Client: The target is the bacterial ribosome-binding ATPase YchF: MLGLISFLTAGEPEVRAWTIRRGTHAVDAAGAIHSDIRRGFIRAETVSYDHFREAGNMAKAKEKGWVRLEGKDYVVQDGDMLLFRFNV

The starting antibody Fv, numbered sequentially along each chain, is: VH: EVQLVESGGGLVQPGGSLRLSCAASGFTVSDHFIHWVRQAPGKGLEWVAYINTDNDVTSYADSVKGRFTISADTSKNTAYLQMNSLRAEDTAVYYCARYPEGEYDGPPVLTPDTGAYWGQGTLVTVSS VL: DIQMTQSPSSLSASVGDRVTITCRASQSVFSSYAWYQQKPGKAPKLLIYSATNLQSGVPSRFSGSRSGTDFTLTISSLQPEDFATYYCQQSTIDGSTFGQGTKVEIK

Structure prediction before any mutation:
């Protein structure tokens, strides 16, 4: 358990959790969803678990100034809510 | 403001070579794919190639594989299309472009606009 | 690999008409779907990105819709400046494809 964490994506109709190793960079976390997102990675719009839980959704988190724009080398934290932006 | 400017078009004989340039401003090319798209006279748009300027990964349309090479020089914020073994059917206006981003799982929250950006085009004519 | 079948290839319409252009795409995961307008001698202009989103500065008479692999561009009330050629596009990490184009002409 110490070696694995989860990040979240907020899709309609549901939030999804994705399992990754602790210490995984954002670009590689995108690859857990699909290799195409990794290959085209630009940035991850990021909210911590605690901030997302308090805000309730990404729009509210933005209003509170809690959405961060993270690059490929960002080390994903357990419970992070991520929205990936990528090239195609 | 984002701008792309193509250059290097001209008249060339079949079997010849030509190098096109795509000078970018208003963004760093290493953060994006740069595409080349061509349009033959009176015809539609045809995708040619892209480069991921961050890691130099490339993709090519079958019609140009082995003859065209896309590259980038990030110190000049410029992408290039080297065209070899040119044929009459390569005659076209060549555009460079930055495409809209891909979409997965909800709308972007911080990004106000992910639009497309195209240069003015440069004409390549392959004729005897 | 990727195929975009656009129809019709041309149409004639009057100012004020409702115009509908369709594309069918091969299914792909994590694609960008776009609609472009092109006038003679000019680069394509983005109208719709992500299949349904209106690009900033584009008039609201333009709209896009999607049903599975079927994509539709609608001009609710055609204006004189809308006589142009329209292209659909699918782009994936492996490559990009445009539809064959639809020329919208004055009746």
């Amino acid at each position: 358990m110490l070696g694995l964490i989860s990040f979240l994506t907020a899709g309609e109709p549901e939030v999804r959790a994705w399992t990754i190793r602790r210490g995984t960079h954002a670009v590689d976390a995108a690859g857990a969803i699909h290799s195409d997102i990794r290959r085209g990675f630009i940035r991850a719009e990021t909210v911590s678990y605690d901030h997302f839980r308090e805000a309730g959704n990404m729009a509210k988190a933005k209003e509170k100034g809690w959405v961060r724009l993270e690059g490929k080398d960002y080390v994903v934290q357990d419970g992070d809510m991520l929205l990936f932006r990528f090239n195609v | 403001e984002v701008q792309l400017v193509e250059s290097g078009g001209g008249l060339v004989q079949p079997g010849g070579s030509l190098r096109l340039s795509c000078a970018a401003s208003g963004f760093t090319v290493s953060d994006h794919f740069i595409h080349w798209v061509r349009q033959a006279p009176g015809k539609g748009l045809e995708w040619v190639a892209y480069i991921n300027t961050d890691n130099d990964v490339t993709s090519y349309a079958d019609s140009v594989k082995g003859r065209f090479t896309i590259s980038a020089d990030t110190s000049k914020n410029t992408a290039y299309l080297q065209m070899n073994s040119l044929r009459a059917e390569d005659t076209a206006v060549y555009y460079c472009a930055r495409y809209p981003e891909g979409e997965y799982d909800g709308p972007p929250v911080l990004t106000p606009d992910t639009g497309a950006y195209w240069g003015q085009g440069t004409l390549v004519t392959v004729s005897s | 690999d990727i195929q975009m079948t656009q129809s019709p290839s041309s149409l004639s319409a009057s100012v004020g008409d409702r115009v509908t252009i369709t594309c069918r795409a091969s299914q792909s995961v994590f694609s960008s779907y776009a609609w472009y307008q092109q006038k003679p001698g000019k680069a394509p202009k983005l109208l719709i990105y992500s299949a349904t989103n209106l690009q900033s500065g584009v008039p609201s008479r333009f709209s896009g819709s999607r049903s599975g692999t079927d994509f539709t561009l609608t001009i609710s009330s055609l204006q004189p400046e809308d006589f142009a050629t329209y292209y659909c596009q699918q782009s994936t990490i492996d490559g990009s494809t445009f539809g064959q184009g639809t020329k919208v002409e004055i009746k």

Consultant: All structures and binding effects here are computed rather than measured, so they may be mistaken.

Client: What happens with heavy-chain Y104L plus light-chain F30Y?

Consultant: Both original rings lie against target I33, I37 and F86, and light-chain F30 also meets target H34. Predicted affinity decreases. The leucine keeps only I37, while the new tyrosine loses I33. Thinner coverage of this hydrophobic patch may be responsible, but neither substitution is tested alone. The starting design remains the parent, meaning the best so far.

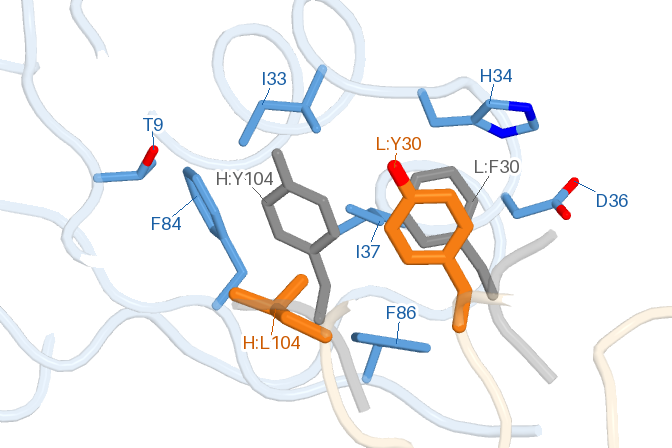
Heavy-chain Y104L and light-chain F30Y near target I33, H34, I37 and F86, with old side chains gray, new ones orange and target residues blue. Each close-up shows one of several predicted models, with close polar atoms joined by dashes; only those that persist from model to model count as bonds in the text.

Client: And heavy-chain G102Y?

Consultant: The glycine makes a backbone hydrogen bond with target F86. The mutant scores about level with the parent, which stays. Tyrosine keeps that bond and rests on target F86 and V88, but heavy-chain contacts with target N87 and V88 are lost elsewhere, perhaps cancelling the gain.

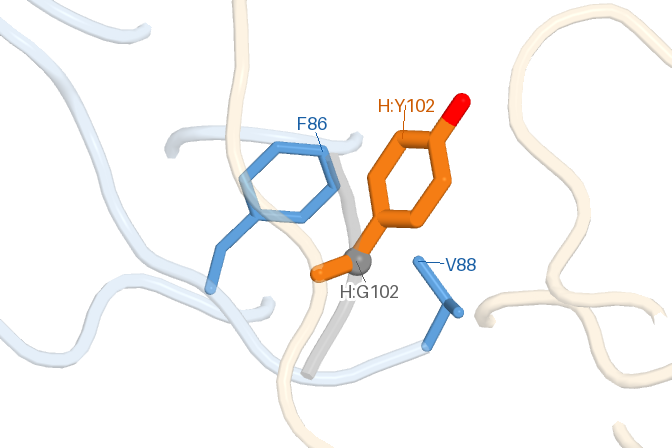
Heavy-chain G102Y beside target F86 and V88.

Client: What about heavy-chain D105T?

Consultant: The aspartate sits against target G11. This mutant is far less likely to bind, by the model, and is dropped. It has no reliably predicted placement on the target, so contacts cannot explain the result.

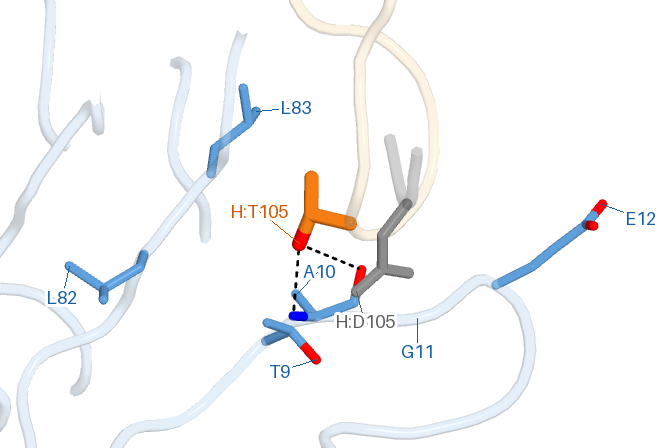
Heavy-chain D105T near target T9, A10, G11 and L83.

Client: How does heavy-chain F33D fare?

Consultant: This CDR-H1 ring covers target G40, N87 and V88. The substitution is computed to be strongly unfavorable, so the parent stands. No trustworthy bound arrangement emerges, though a small, charged side chain is plausibly a poor replacement for a broad packing surface.

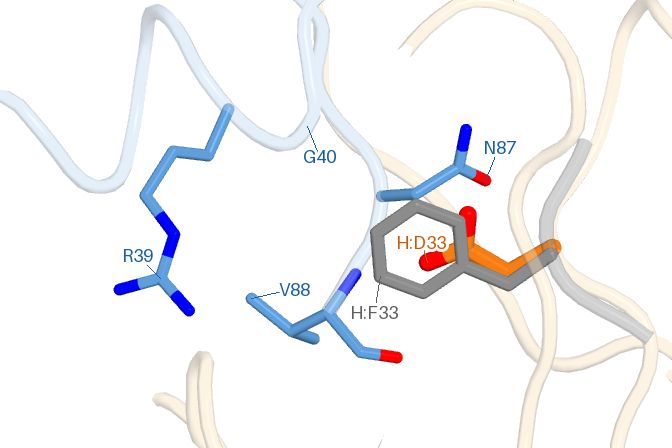
Heavy-chain F33D laid onto the earlier design's pose, near target G40, N87 and V88.

Client: What does heavy-chain G106R do?

Consultant: The glycine, in CDR-H3, only grazes target L83. Predicted affinity increases, and this mutant becomes the parent. Arginine packs against target A10 and L83 and hydrogen-bonds to the A10 backbone, while heavy-chain E103 gains a salt bridge to target R85. The long side chain probably fills unused space, outweighing some heavy-chain contacts lost at target R39 and V88.

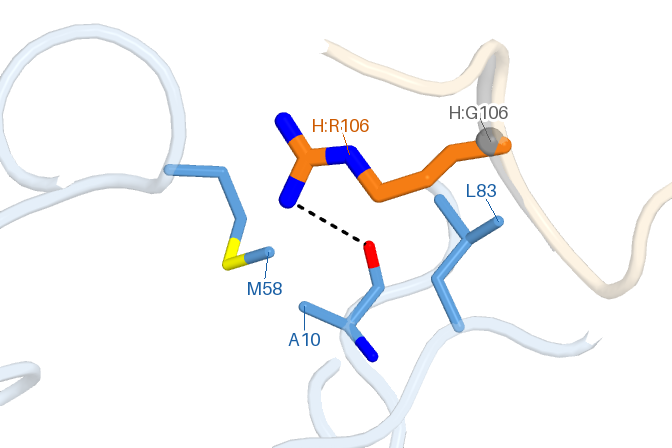
Heavy-chain G106R with target A10, M58 and L83.

Client: And heavy-chain D105P?

Consultant: In this parent, the aspartate touches target G11 and hydrogen-bonds to its backbone. The mutant scores above the parent and replaces it, carrying G106R along. Proline lies against target T9, A10, G11 and L83, and heavy-chain R106 gains a backbone bond with target E12. The compact ring may suit this small-residue surface and favor a useful bend in the loop.

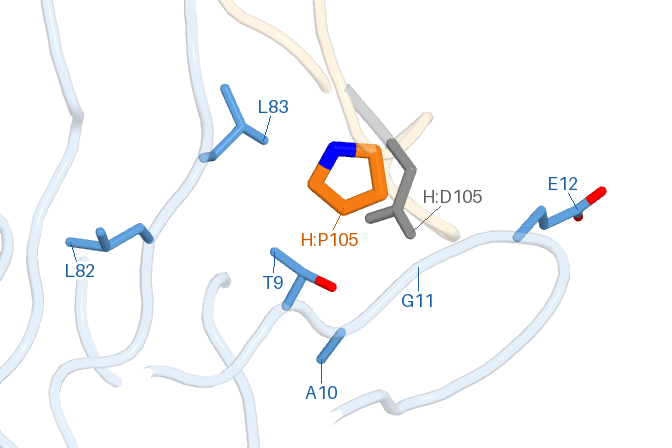
Heavy-chain D105P with target T9, A10, G11 and L83.

Client: What about light-chain S91F?

Consultant: The serine touches target V88 and hydrogen-bonds to its backbone. The substitution is computed to be unfavorable and is not kept. Phenylalanine still touches V88 but has no hydroxyl for the bond, and light-chain D94 loses its salt bridge to target R39. Those polar losses likely account for the decline.

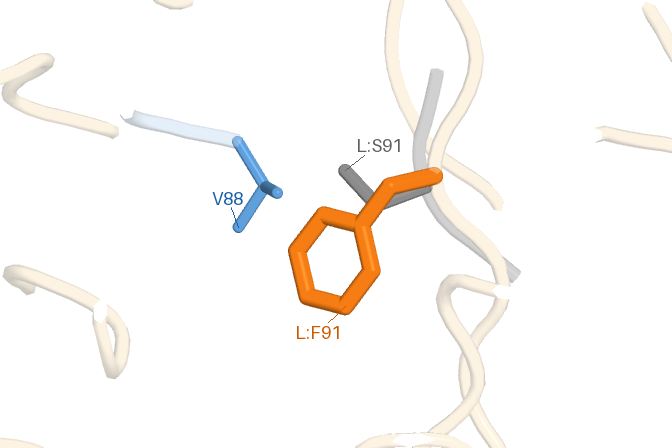
Light-chain S91F near target V88, with the old binder laid onto the new pose.

Client: How does light-chain I93N compare?

Consultant: The isoleucine leans on target D36 and R39. This mutant scores below the parent and is set aside. Asparagine keeps both contacts and adds a hydrogen bond to the D36 backbone. However, light-chain S91 loses its bond to target V88, and light-chain D94 its salt bridge to target R39, so the new bond may come at its neighbors' expense.

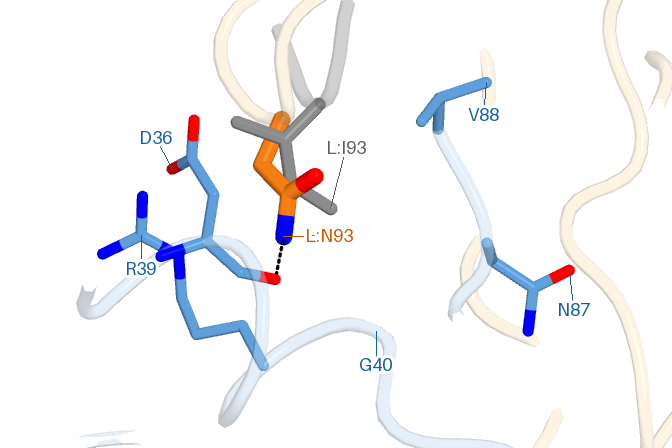
Light-chain I93N near target D36, R39 and V88.

Client: What of heavy-chain D31E together with heavy-chain G102T?

Consultant: The aspartate only brushes target I42 and N87, and the glycine has its backbone bond with target F86. Predicted affinity is essentially unchanged, and the parent stays. Glutamate remains just as peripheral, while threonine keeps the bond and adds packing against F86. As with tyrosine here, the backbone seems to matter more than the side chain.

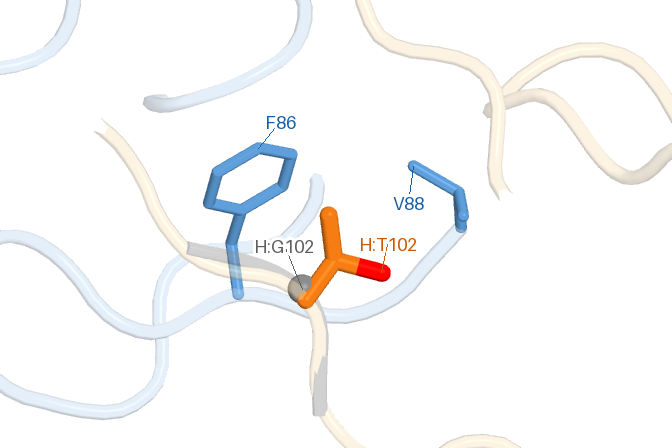
Heavy-chain G102T beside target F86 and V88.

Client: And heavy-chain P105G together with heavy-chain R106Y?

Consultant: The proline contacts target T9, A10, G11 and L83, and the arginine's backbone bonds with that of target E12. The pair is computed to be favorable and gives the new parent. Glycine makes little contact, but tyrosine settles among target A10, E45, M58, M81, L82 and L83. Its backbone pairs with A10 and L82, and its hydroxyl bonds to the E45 backbone. A ring with a polar tip plausibly suits this largely hydrophobic site, and glycine may give it freedom to enter, though their contributions cannot be separated.

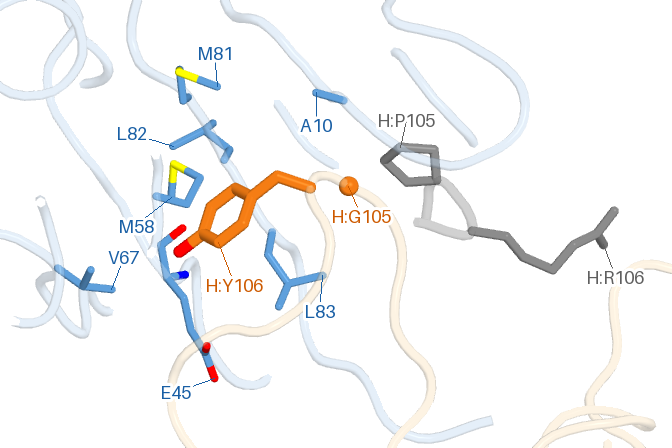
Heavy-chain P105G and R106Y near target A10, E45, M58, M81, L82 and L83, with the old binder laid onto the new pose.

Client: What happens with heavy-chain V109F?

Consultant: The valine rests on target M58 and K62, and its backbone bonds to K62. Predicted affinity decreases, so valine stays. Phenylalanine hardly reaches K62, and heavy-chain Y106 loses its packing with target M58 and M81 and its backbone bond to L82. The larger ring appears to unseat the loop.

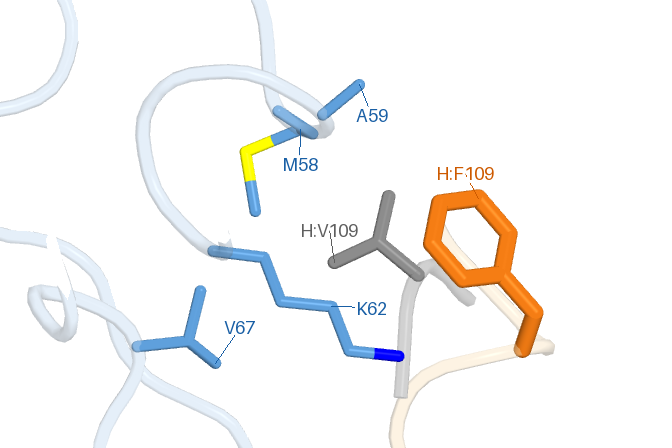
Heavy-chain V109F near target M58, A59, K62 and V67.

Client: How about heavy-chain G105R?

Consultant: The glycine merely skims target T9, A10, G11, L82 and L83. The mutant scores far below the parent and is discarded. Arginine packs against A10 and L83, but neighboring heavy-chain Y106 loses target M58 and M81. Bulk here probably keeps that tyrosine from seating fully.

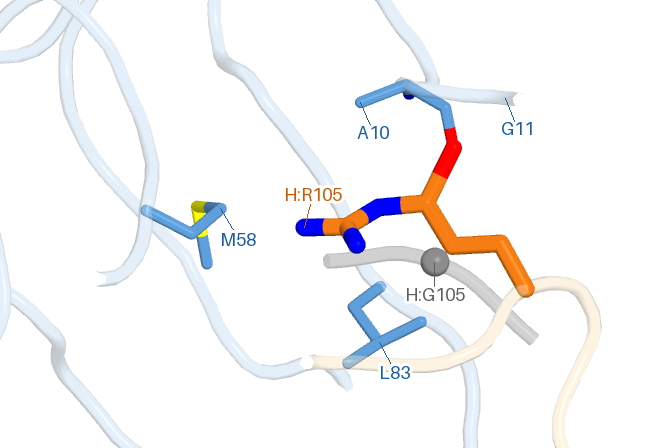
Heavy-chain G105R near target A10, G11, M58 and L83, with the old binder laid onto the new pose.

Client: What does light-chain F30I do?

Consultant: In this parent, the ring touches target H34, D36, I37, F86 and V88. By the model, the mutant is about as likely to bind, and the parent is retained. Isoleucine keeps all those contacts except V88, which heavy-chain F33 and light-chain S91 now pack against. A hydrophobic side chain seems sufficient, even without a ring.

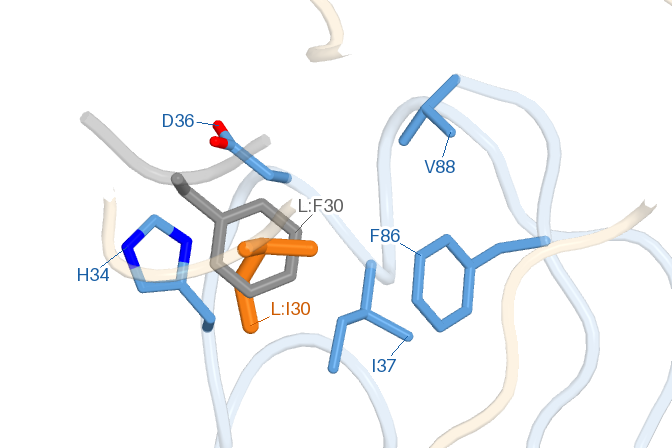
Light-chain F30I with target H34, D36, I37, F86 and V88.

Client: And heavy-chain F33K with heavy-chain Y99F?

Consultant: The phenylalanine lies on target G40 and N87 and bonds to N87 through its backbone, while the tyrosine scarcely meets target V88. Predicted affinity decreases sharply, and neither substitution is kept. Lysine holds N87 and bonds to the V88 backbone but loses G40, and the new phenylalanine has no stable target contact. Heavy-chain Y106 also loses its backbone bond to target L82. Removing the ring at heavy-chain 33 is a plausible cause, given F33D, but Y99F could contribute.

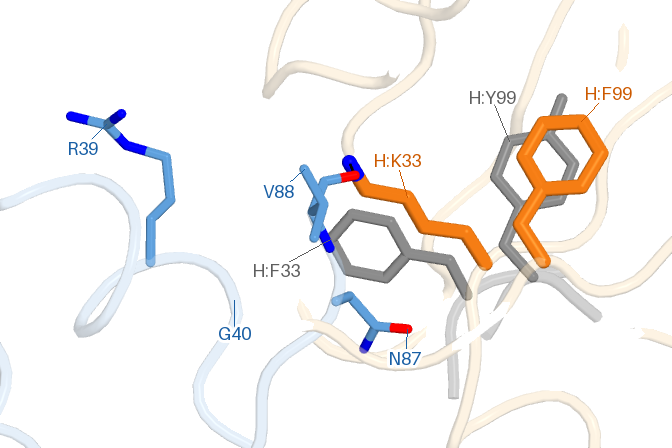
Heavy-chain F33K and Y99F near target G40, N87 and V88.

Client: How does heavy-chain G105Y fare?

Consultant: Again the glycine only lightly touches target T9 to G11, L82 and L83. The substitution is computed to be highly unfavorable, leaving the parent in place. The new ring packs against G11, while heavy-chain Y106 loses target M81 and its backbone bond to L82, and heavy-chain P108 loses target L83. Like arginine, it seems to disturb the loop's fit.

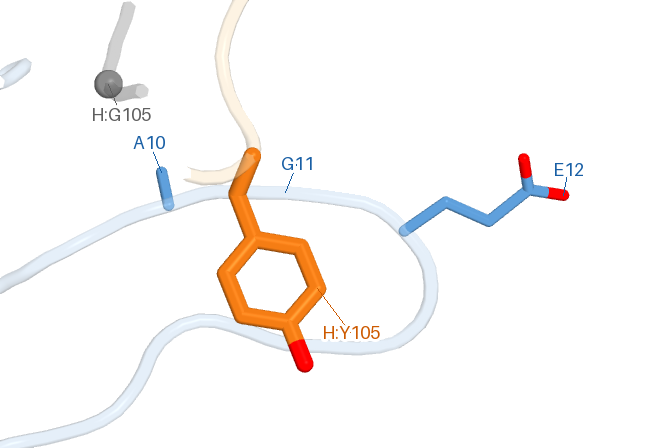
Heavy-chain G105Y near target A10, G11 and E12, with the old binder laid onto the new pose.

Client: Which design is best overall?

Consultant: The one with heavy-chain D105G and G106Y relative to the start. Its predicted affinity is far higher than the starting design's, and its interface is modelled with confidence. Its sequence is: VH: EVQLVESGGGLVQPGGSLRLSCAASGFTVSDHFIHWVRQAPGKGLEWVAYINTDNDVTSYADSVKGRFTISADTSKNTAYLQMNSLRAEDTAVYYCARYPEGEYGYPPVLTPDTGAYWGQGTLVTVSS VL: DIQMTQSPSSLSASVGDRVTITCRASQSVFSSYAWYQQKPGKAPKLLIYSATNLQSGVPSRFSGSRSGTDFTLTISSLQPEDFATYYCQQSTIDGSTFGQGTKVEIK

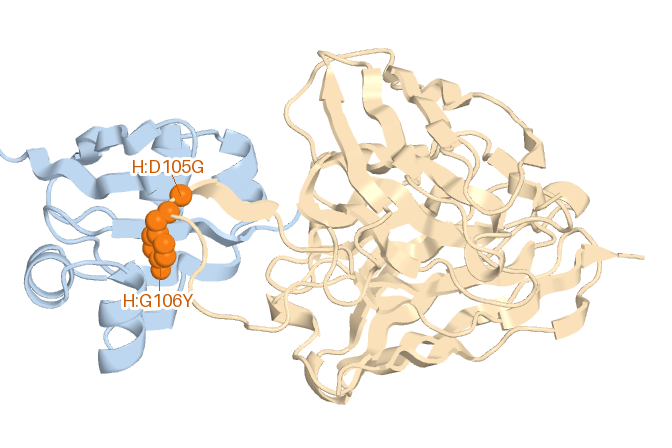
The whole final complex, with the target pale blue, the binder pale orange and the changes from the start, heavy-chain D105G and G106Y, as orange spheres.

Client: So what does this target want from a binder?

Consultant: The predictions favor a CDR-H3 that pairs backbone to backbone with the target's strands: heavy-chain G102 with target F86, heavy-chain Y104 with target F84, and heavy-chain Y106 with target A10 and L82. In the heavy chain, they favor tyrosine at 106, reaching target M58 and M81, with glycine at 105, compact valine at 109 and rings at 33 and probably 104. Position 102 is more tolerant.

In the light chain, they favor hydrophobic side chains at 30 and 93 and a small hydrogen-bonding one at 91. Heavy-chain D54, E101 and E103 and light-chain D94 form modelled salt bridges with target K72, R43, R85 and R39, respectively, although no mutant tests them directly.

The predictions disfavor bulk at heavy-chain 105 or 109 alongside Y106, a charged replacement for heavy-chain F33, a ring at light-chain 91, and local gains that cost established contacts nearby.